# Designing an antibody Fv against the copper chaperone PCu(A)C

The target is the copper chaperone PCu(A)C from Devosia. The site combines strand residues with surrounding loops and the histidine-rich tail.

Target sequence: MKNLILAALVGGWATTVFGAELPMMLVDDLMVEEAWARVKPDGVEVYLVINNRNLTGVGPLGIEVPGATMTQVVRSDGGTFEPTLPPHAELYMQPGGVRVEATGISVGGKVPVSVSLGEARVTFNARILGAGEPPPDHHDYDHS

Starting Fv: VH: QITLKESGPTLVKPTQTLTLTCTFSGFSLSNGGIIVSWIRQPPGKALEWLASIYGRDKKFYNPSLKSRLTVTKDTSKNQVVLTMTNMDPVDTATYYCARMDFEGLDYWGQGTLVTVSS VL: DIQMTQSPSSLSTSVGDRVTITCRASQDIRIFLAWYQQKPGKAPKLLIYDATSLQSGVASRFSGSGSGTDFTFTISSLQPEDVATYFCQQLYGVSYTFGQGTKLEIK

A model of the two together, with the target as the first chain:
């Protein structure tokens, strides 16, 4: 059983935030805004929206699906990478685009996802879309 | 296939406003993490970033030039438009549009030379 | 603004030689550095991103190293088609500053 500890502003090294609903702030103005998923034969595909509102670049980001035997972030052309986000950049994932592929996991209705930057980490659940359900609207009122 | 192409005037008089259009295909600005950027290169000199626009209408400008620059988009036409006011002979350069993602400027247009001269 | 100082400004060497080009940032930019190749009359081509990562479709003789303020671009064995100007670019600060370039020629 994984136990993650919610840590508020504590003088120290690592910040861990658990169980909060999206959007969540990882560090400073780096936001995880949305998370959704589709079930695949041997795992899941996860789609995140991560927004770097800072004046400097952030990354590389770590992205994991706890319980999966393998998790990779994949480009539209199939290559894998560890995302970095230039200042003000947004990483918007979608089917056929940038996406998280996790294999070796069987899920019941929620997909746990962990995003990390250095020692900072947040964990949340991605909602599994039903058959024919459209992906969430990714428009962000604060950005338009 | 991803392509970008710049269009607009090649000769502009001092004080006039330059308007350049980038027409692209093979990607959408609604694909998050995708940015269209404008970059210029004066003859024989370094590249200089001018402005970027995201599909969610977020816009960023080079701070040294921001009072002179406007970038807009037309998603129905797959176009991004750069406007630069009060042109001066020192603004003579090849102007590029390029796609930027988290890796850098991975696809570039061929560029268009804009000469500012009376 | 973050200044990018690139050296040398030009380099002439022989086919098969190792080529090394350096880029220094005026402040810590961590790994947010890209390397580009630009041939005359053409747009730049991205070769290396995140300081060390090879762009898809780029020959393995190209490599990058470094972090923080000091970065190195290497061609392990120079080929005739590598004649070009090479630029670094920082993507850490909002101005996305480029180096002035290194013109590479073959003797």
């Amino acid at each position: 059983m994984k136990n993650l500890i919610l840590a508020a502003l504590v003088g120290g090294w690592a910040t861990t935030v658990f169980g909060a609903e999206l959007p969540m702030m990882l560090v400073d103005d780096l936001m995880v805004e949305e998370a959704w998923a589709r079930v695949k034969p041997d795992g899941v595909e996860v789609y995140l929206v991560i927004n770097n509102r800072n004046l400097t670049g952030v990354g590389p980001l770590g992205i994991e699906v706890p319980g999966a035997t393998m998790t990779q972030v994949v480009r539209s052309d199939g290559g894998t990478f560890e995302p970095t986000l230039p200042p003000h950049a947004e990483l918007y994932m979608q089917p056929g685009g940038v996406r998280v592929e996790a294999t070796g996991i069987s899920v019941g209705g929620k997909v746990p996802v962990s995003v990390s930057l250095g020692e900072a980490r947040v964990t949340f659940n991605a909602r599994i879309l039903g058959a024919g359900e459209p992906p969430p609207d990714h428009h962000d009122y604060d950005h338009s | 296939q991803i392509t970008l192409k710049e269009s607009g005037p090649t000769l502009v008089k001092p004080t006039q406003t330059l308007t350049l259009t980038c027409t692209f295909s093979g990607f959408s600005l609604s694909n998050g993490g995708i940015i269209v950027s404008w970059i210029r290169q004066p003859p024989g000199k370094a590249l200089e970033w001018l402005a970027s626009i995201y599909g969610r209408d977020k816009k960023f400008y080079n701070p040294s030039l921001k009072s002179r620059l406007t970038v807009t988009k037309d998603t129905s036409k797959n176009q991004v438009v750069l406007t630069m006011t009060n042109m001066d002979p020192v603004d003579t350069a090849t102007y590029y549009c390029a796609r930027m993602d988290f890796e850098g400027l991975d696809y570039w247009g061929q560029g268009t030379l804009v000469t500012v001269s009376s | 603004d973050i200044q990018m100082t690139q050296s040398p400004s030009s380099l002439s060497t022989s086919v098969g030689d190792r080529v090394t080009i350096t880029c220094r940032a005026s402040q810590d930019i961590r790994i947010f550095l890209a390397w580009y190749q630009q041939k005359p009359g053409k747009a730049p081509k991205l070769l290396i991103y995140d300081a060390t990562s090879l762009q898809s479709g780029v020959a393995s003789r190209f490599s990058g190293s470094g972090s923080g303020t000091d970065f190195t671009f290497t061609i392990s064995s120079l080929q005739p088609e590598d004649v070009a100007t090479y630029f670094c670019q920082q993507l850490y600060g909002v101005s996305y500053t480029f180096g002035q370039g290194t013109k590479l020629e073959i003797k």

All structures and effects described here come from computation, not from experiment. Binder residues carry H: or L: for the heavy or light chain, target residues have no prefix, and numbering is sequential along each chain.

The site centres on Thr84 through Tyr92, flanked by the Leu55–Gly59 loop, Glu33, Arg75 and the tail around His138.

## CDR-L1 and CDR-H1

Round 1. What is the expected affinity change for the L:R30K variant?

Prediction: None to speak of, so the starting design stays. L:Arg30 in CDR-L1 hydrogen-bonds to the Gly59 backbone, whereas lysine keeps the positive charge but finds no lasting partner. That bond appears dispensable.

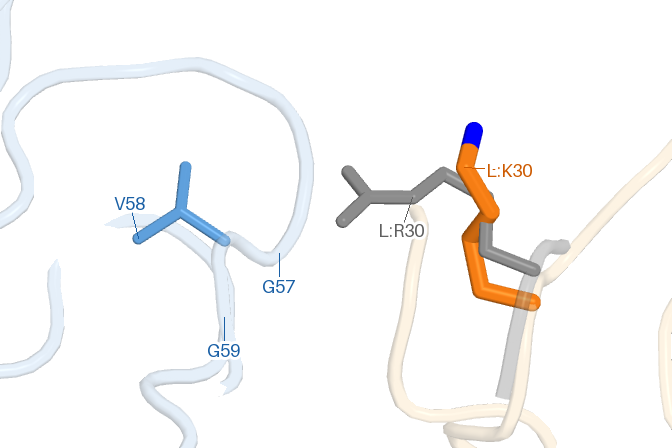
L:R30K beside Gly57, Val58 and Gly59, with the old side chain gray, the new one orange and target residues blue. Each close-up shows one of several predicted models, with close polar atoms joined by dashes; a bond that most other predictions lack is treated as absent in the text.

Round 2. How does H:N31G affect complex formation with the target?

Prediction: Complex formation is predicted to be essentially unaffected, and asparagine stays. H:Asn31 in CDR-H1 only grazes Tyr92 and Gln94, and glycine grazes His139, so there seems little to lose. Elsewhere, H:Arg56 trades Asp140 for Tyr141, and H:Met100 meets Pro86.

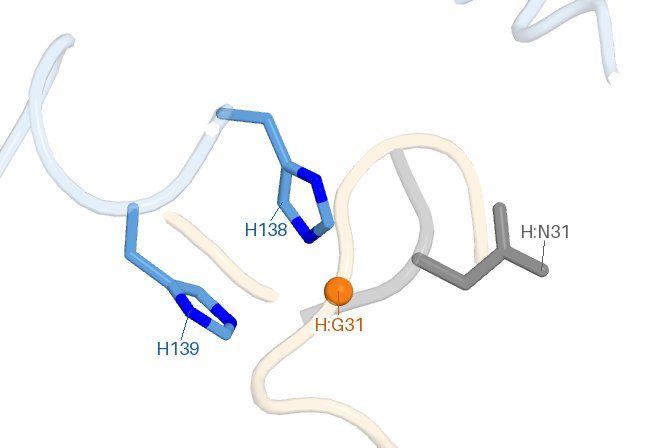
H:N31G near His138 and His139, with the old binder laid onto the new pose.

Round 3. Is the L:R30F variant predicted to bind worse than the best design so far?

Prediction: Yes, far worse, and it is dropped. Arginine bonds to Gly59, but the phenylalanine variant cannot be placed reliably, so contacts offer no explanation. Since lysine is tolerated, the position may prefer a flexible, positive side chain to a hydrophobic ring.

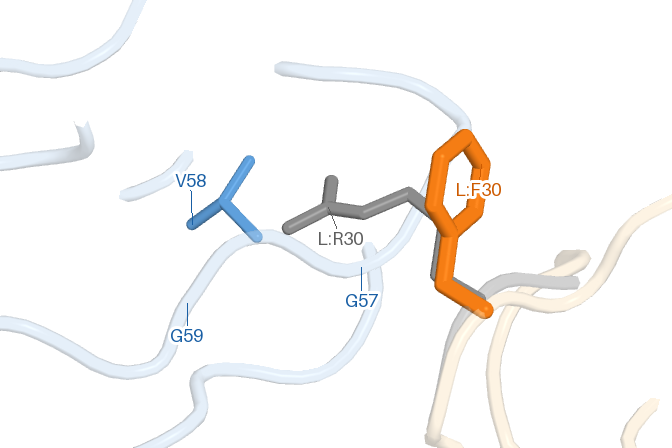
L:R30F with Gly57, Val58 and Gly59.

## The CDR3 loops

Round 4. What is the expected affinity change for H:F102Y?

Prediction: An increase, and the substitution is kept. H:Phe102 in CDR-H3 lies against Phe81, Leu91 and Val98. Tyrosine retains Leu91 and Val98, gives up Phe81 and hydrogen-bonds to the backbone of target Tyr92. A ring with a polar tip plausibly suits this hydrophobic patch bordered by accessible backbone.

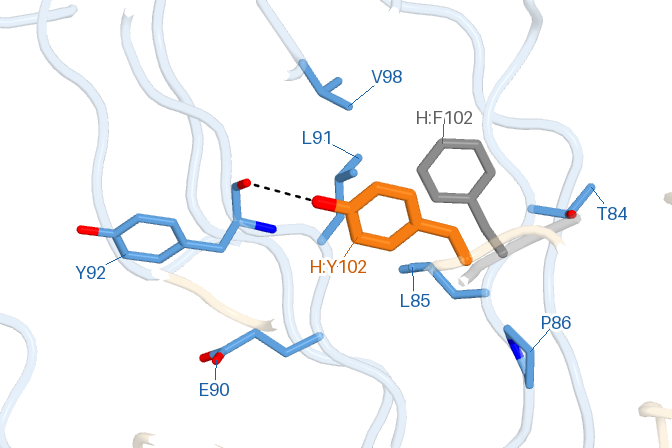
H:F102Y among target residues including Leu91, Tyr92 and Val98.

Round 5. What does L:Y96F do to complex formation?

Prediction: Complex formation is predicted to be favoured, and L:Y96F joins H:F102Y. L:Tyr96 in CDR-L3 touches Pro86 and Pro87 and hydrogen-bonds to the Pro87 backbone. Phenylalanine keeps only the packing against Pro87, while H:Ser30 gains packing and a backbone hydrogen bond with His139. The lost bond may not have repaid the cost of stripping water from the hydroxyl, though the local contacts do not settle this.

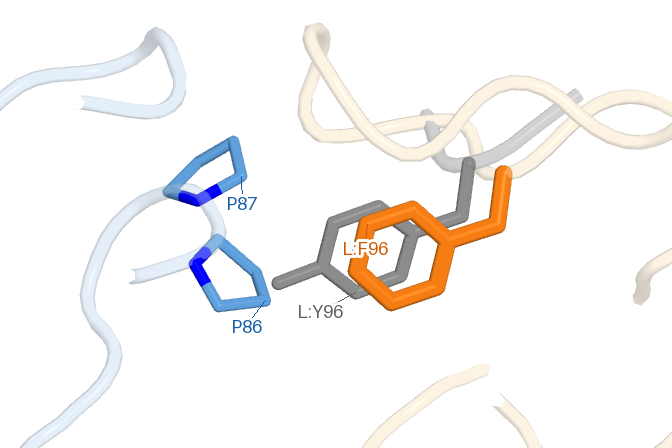
L:Y96F beside Pro86 and Pro87.

## Across CDR-H1, CDR-L3 and CDR-H2

Round 6. Is H:L29D expected to bind worse than the best design so far?

Prediction: Yes, worse, so leucine stays. Neither residue at this CDR-H1 position holds a target contact. Leucine here commonly anchors the loop in the antibody core, so a charge may unsettle it. H:Ser30 loses His139 and H:Tyr102 loses Val98, and gains such as an H:Asp101 salt bridge to Arg75 apparently do not compensate.

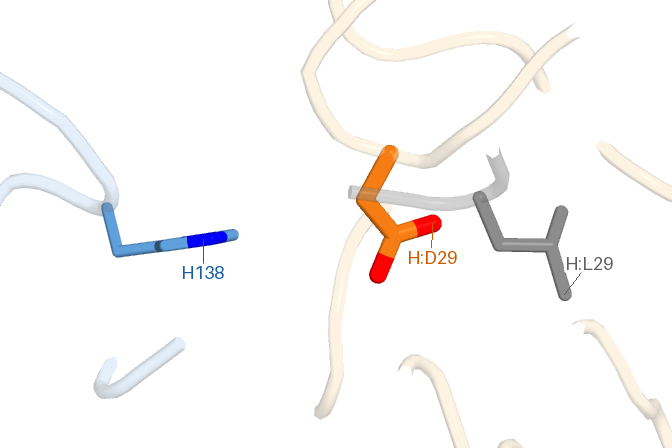
H:L29D near His138, with the old binder laid onto the new pose.

Round 7. What affinity change is expected for L:Y92N?

Prediction: A large decrease, and tyrosine is retained. L:Tyr92 in CDR-L3 rests against Thr56 and Gly57 and shares a backbone-to-backbone hydrogen bond with Gly57. Asparagine preserves the bond but loses the packing, and L:Phe96 leaves Pro87. The broad ring therefore seems important, perhaps because a target glycine lets it lie close to the main chain.

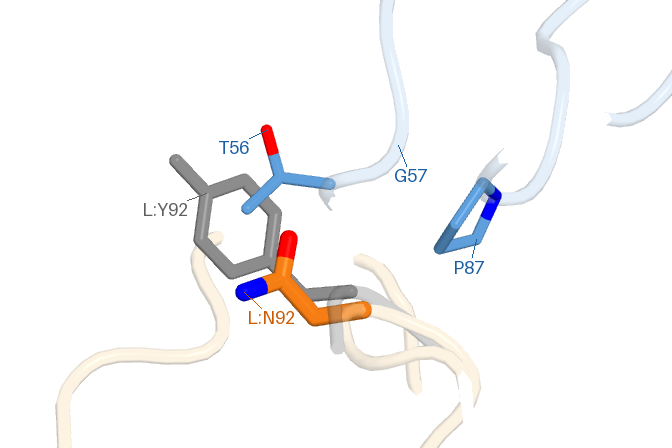
L:Y92N with Thr56, Gly57 and Pro87.

Round 8. How does complex formation respond to H:F60W?

Prediction: It is predicted to be disfavoured, and phenylalanine stays. H:Phe60 in CDR-H2 touches Leu55 and His88, but tryptophan reaches only His88. H:Tyr54 also loses its packing with His88, and H:Ser30 leaves His139. The larger ring probably fits poorly and disturbs its neighbours.

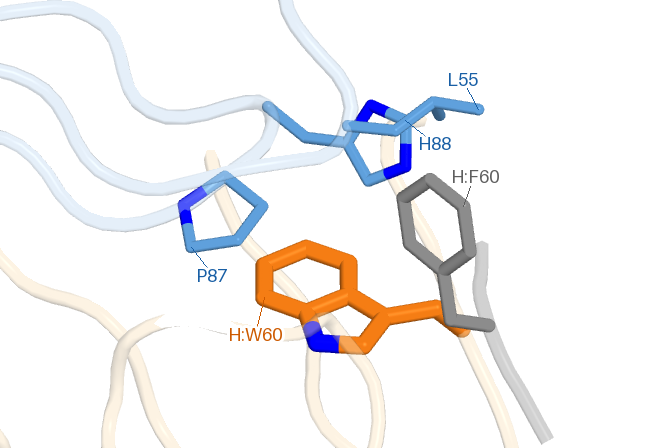
H:F60W with Leu55, Pro87 and His88.

Round 9. Is L:V94L modelled as a weaker binder than the best design so far?

Prediction: No, they are comparable, and valine stays. L:Val94 in CDR-L3 contacts Leu55 and Pro87, while leucine keeps only Pro87. H:Ser30 again loses His139, this time without evident cost, so that loss alone is unlikely to explain rounds 6 to 8.

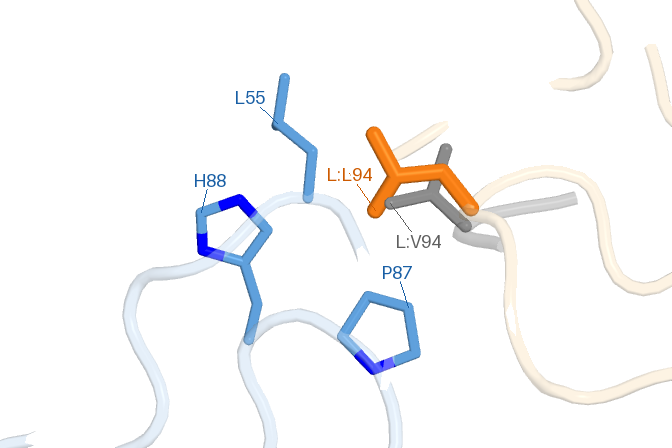
L:V94L with Leu55, Pro87 and His88.

## The heavy-chain loops around target Glu90

Round 10. What is the expected affinity change for H:G55S?

Prediction: An increase, and the substitution is carried forward. Neither glycine nor serine at this CDR-H2 position makes a persistent target contact. Instead, the H:Gly33 backbone gains a hydrogen bond to Glu90, H:Arg56 meets Asn51, and H:Tyr102 reaches Phe81. Serine is less flexible than glycine and may help indirectly by steadying the loop.

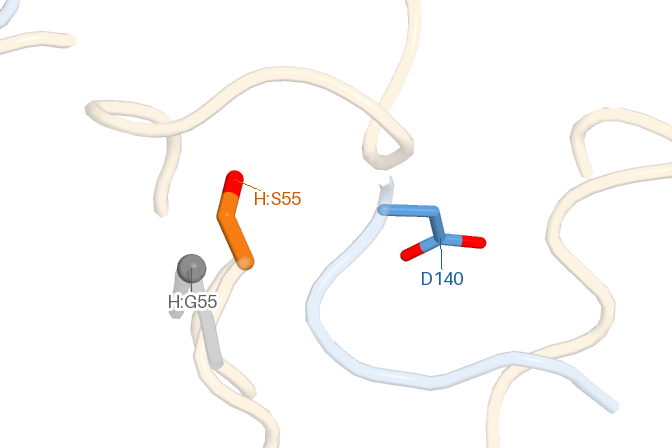
H:G55S near Asp140.

Round 11. What effect does H:G32A have on complex formation?

Prediction: Complex formation is predicted to be disfavoured, so glycine stays. H:Gly32 in CDR-H1 only brushes Glu90 and Tyr92. Alanine settles against Tyr92 and Tyr141, but H:Asn31 loses Tyr92, and the bonds from H:Gly33 to Glu90 and L:Arg30 to Gly59 disappear. The added methyl group may gain its contacts by displacing the loop.

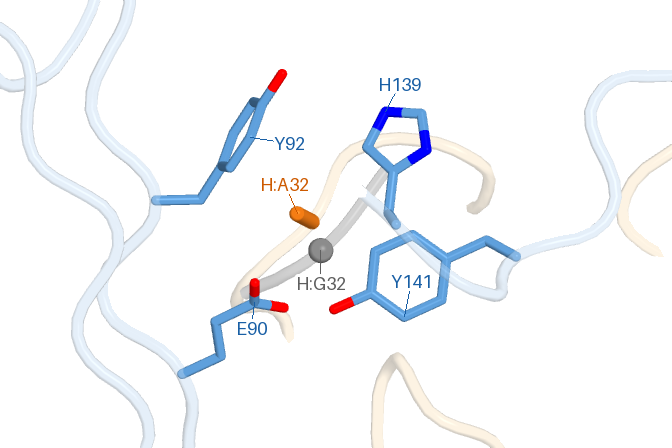
H:G32A with Glu90, Tyr92, His139 and Tyr141.

Round 12. Is H:Y54D predicted to bind worse than the best design so far?

Prediction: Yes, far worse, and it is discarded. H:Tyr54 in CDR-H2 lies along Pro87, His88 and Ala89 and hydrogen-bonds to the Pro87 backbone. Aspartate keeps none of this, and the pose shifts, with H:Gly33 losing Glu90 as H:Tyr102 picks it up. Loss of the ring is a likely cause, perhaps compounded by a negative charge near an acidic part of the target.

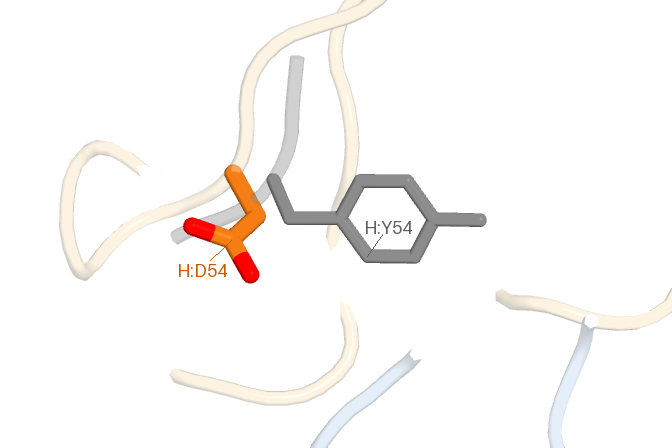
H:Y54D with the old binder laid onto the new pose and no target residue close enough to draw.

Round 13. What affinity change is expected when H:N31G is made in the present design?

Prediction: None to speak of, and asparagine again stays. H:Asn31 now leans on Tyr92, a contact glycine gives up. The links from H:Arg56 to Asn51, H:Lys73 to Asp142 and L:Arg30 to Gly59 also go, suggesting that all are minor.

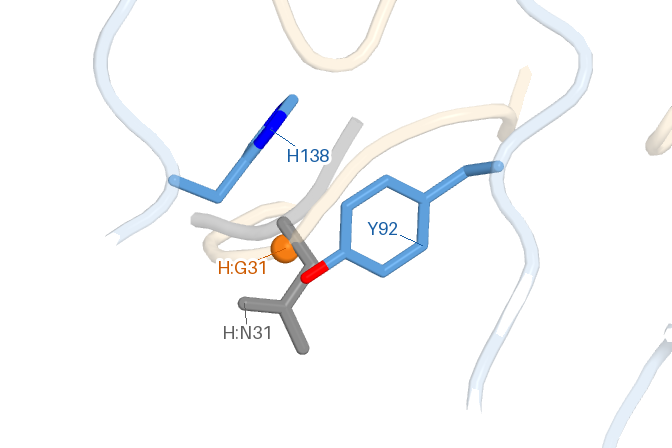
H:N31G near Tyr92 and His138.

Round 14. How does H:G33H affect complex formation?

Prediction: It is predicted to be disfavoured, and glycine stays. Histidine at this CDR-H1 position touches Tyr92 but forfeits the backbone hydrogen bond to Glu90. The other losses match those tolerated in round 13, which points to the missing Glu90 bond or the added bulk as the likely cause.

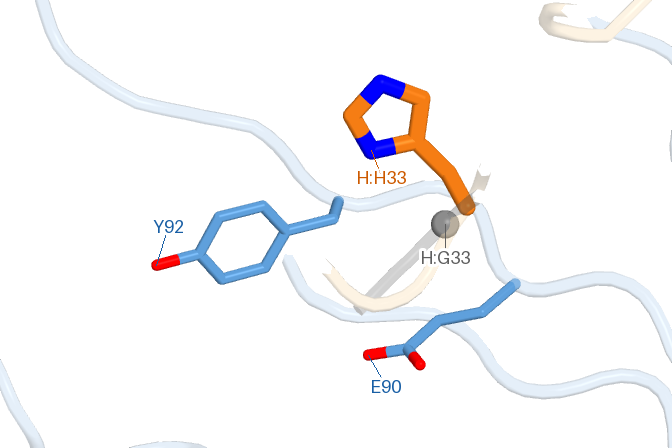
H:G33H beside Glu90 and Tyr92.

## The whole interface

The best design overall is H:G55S/H:F102Y/L:Y96F. It is predicted to bind far better than the start, and its interface is modelled with confidence.

Final Fv: VH: QITLKESGPTLVKPTQTLTLTCTFSGFSLSNGGIIVSWIRQPPGKALEWLASIYSRDKKFYNPSLKSRLTVTKDTSKNQVVLTMTNMDPVDTATYYCARMDYEGLDYWGQGTLVTVSS VL: DIQMTQSPSSLSTSVGDRVTITCRASQDIRIFLAWYQQKPGKAPKLLIYDATSLQSGVASRFSGSGSGTDFTFTISSLQPEDVATYFCQQLYGVSFTFGQGTKLEIK

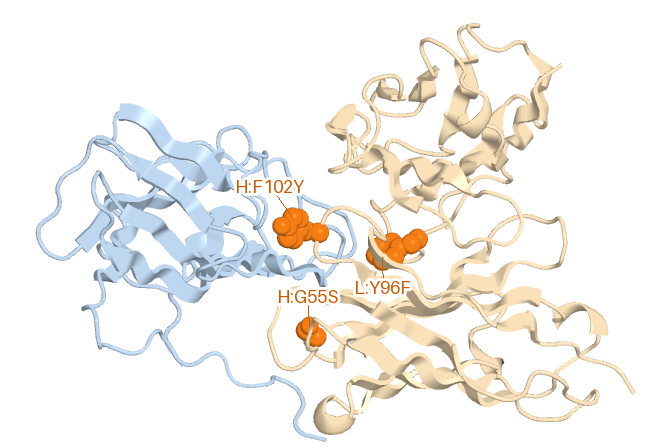
The final complex, with the target pale blue, the binder pale orange and side chains that differ from the start as orange spheres.

The predictions favour aromatic rings laid along the target's loops and strands, above all H:Tyr54 over Pro87–Ala89 and L:Tyr92 over Thr56 and Gly57. The choice of ring matters. Phenylalanine is preferred to tryptophan at H:60, against Leu55 and His88, and to tyrosine at L:96, against Pro86 and Pro87. Tyrosine is preferred at H:102, against Phe81, Leu91 and Val98, although its hydrogen bond to Tyr92 is absent from the final model.

Around these rings, the predictions favour serine at H:55, glycine at H:32 and H:33, arginine or lysine at L:30, and valine or leucine at L:94. Salt bridges from H:Arg56 to Glu33 and Glu90, and from H:Glu103 to Arg75, complement the target's charges, though no round tests them directly.

The predictions argue against replacing H:Tyr54 or L:Tyr92 with small polar residues, crowding the CDR-H1 glycines, or placing aspartate at H:29 or phenylalanine at L:30.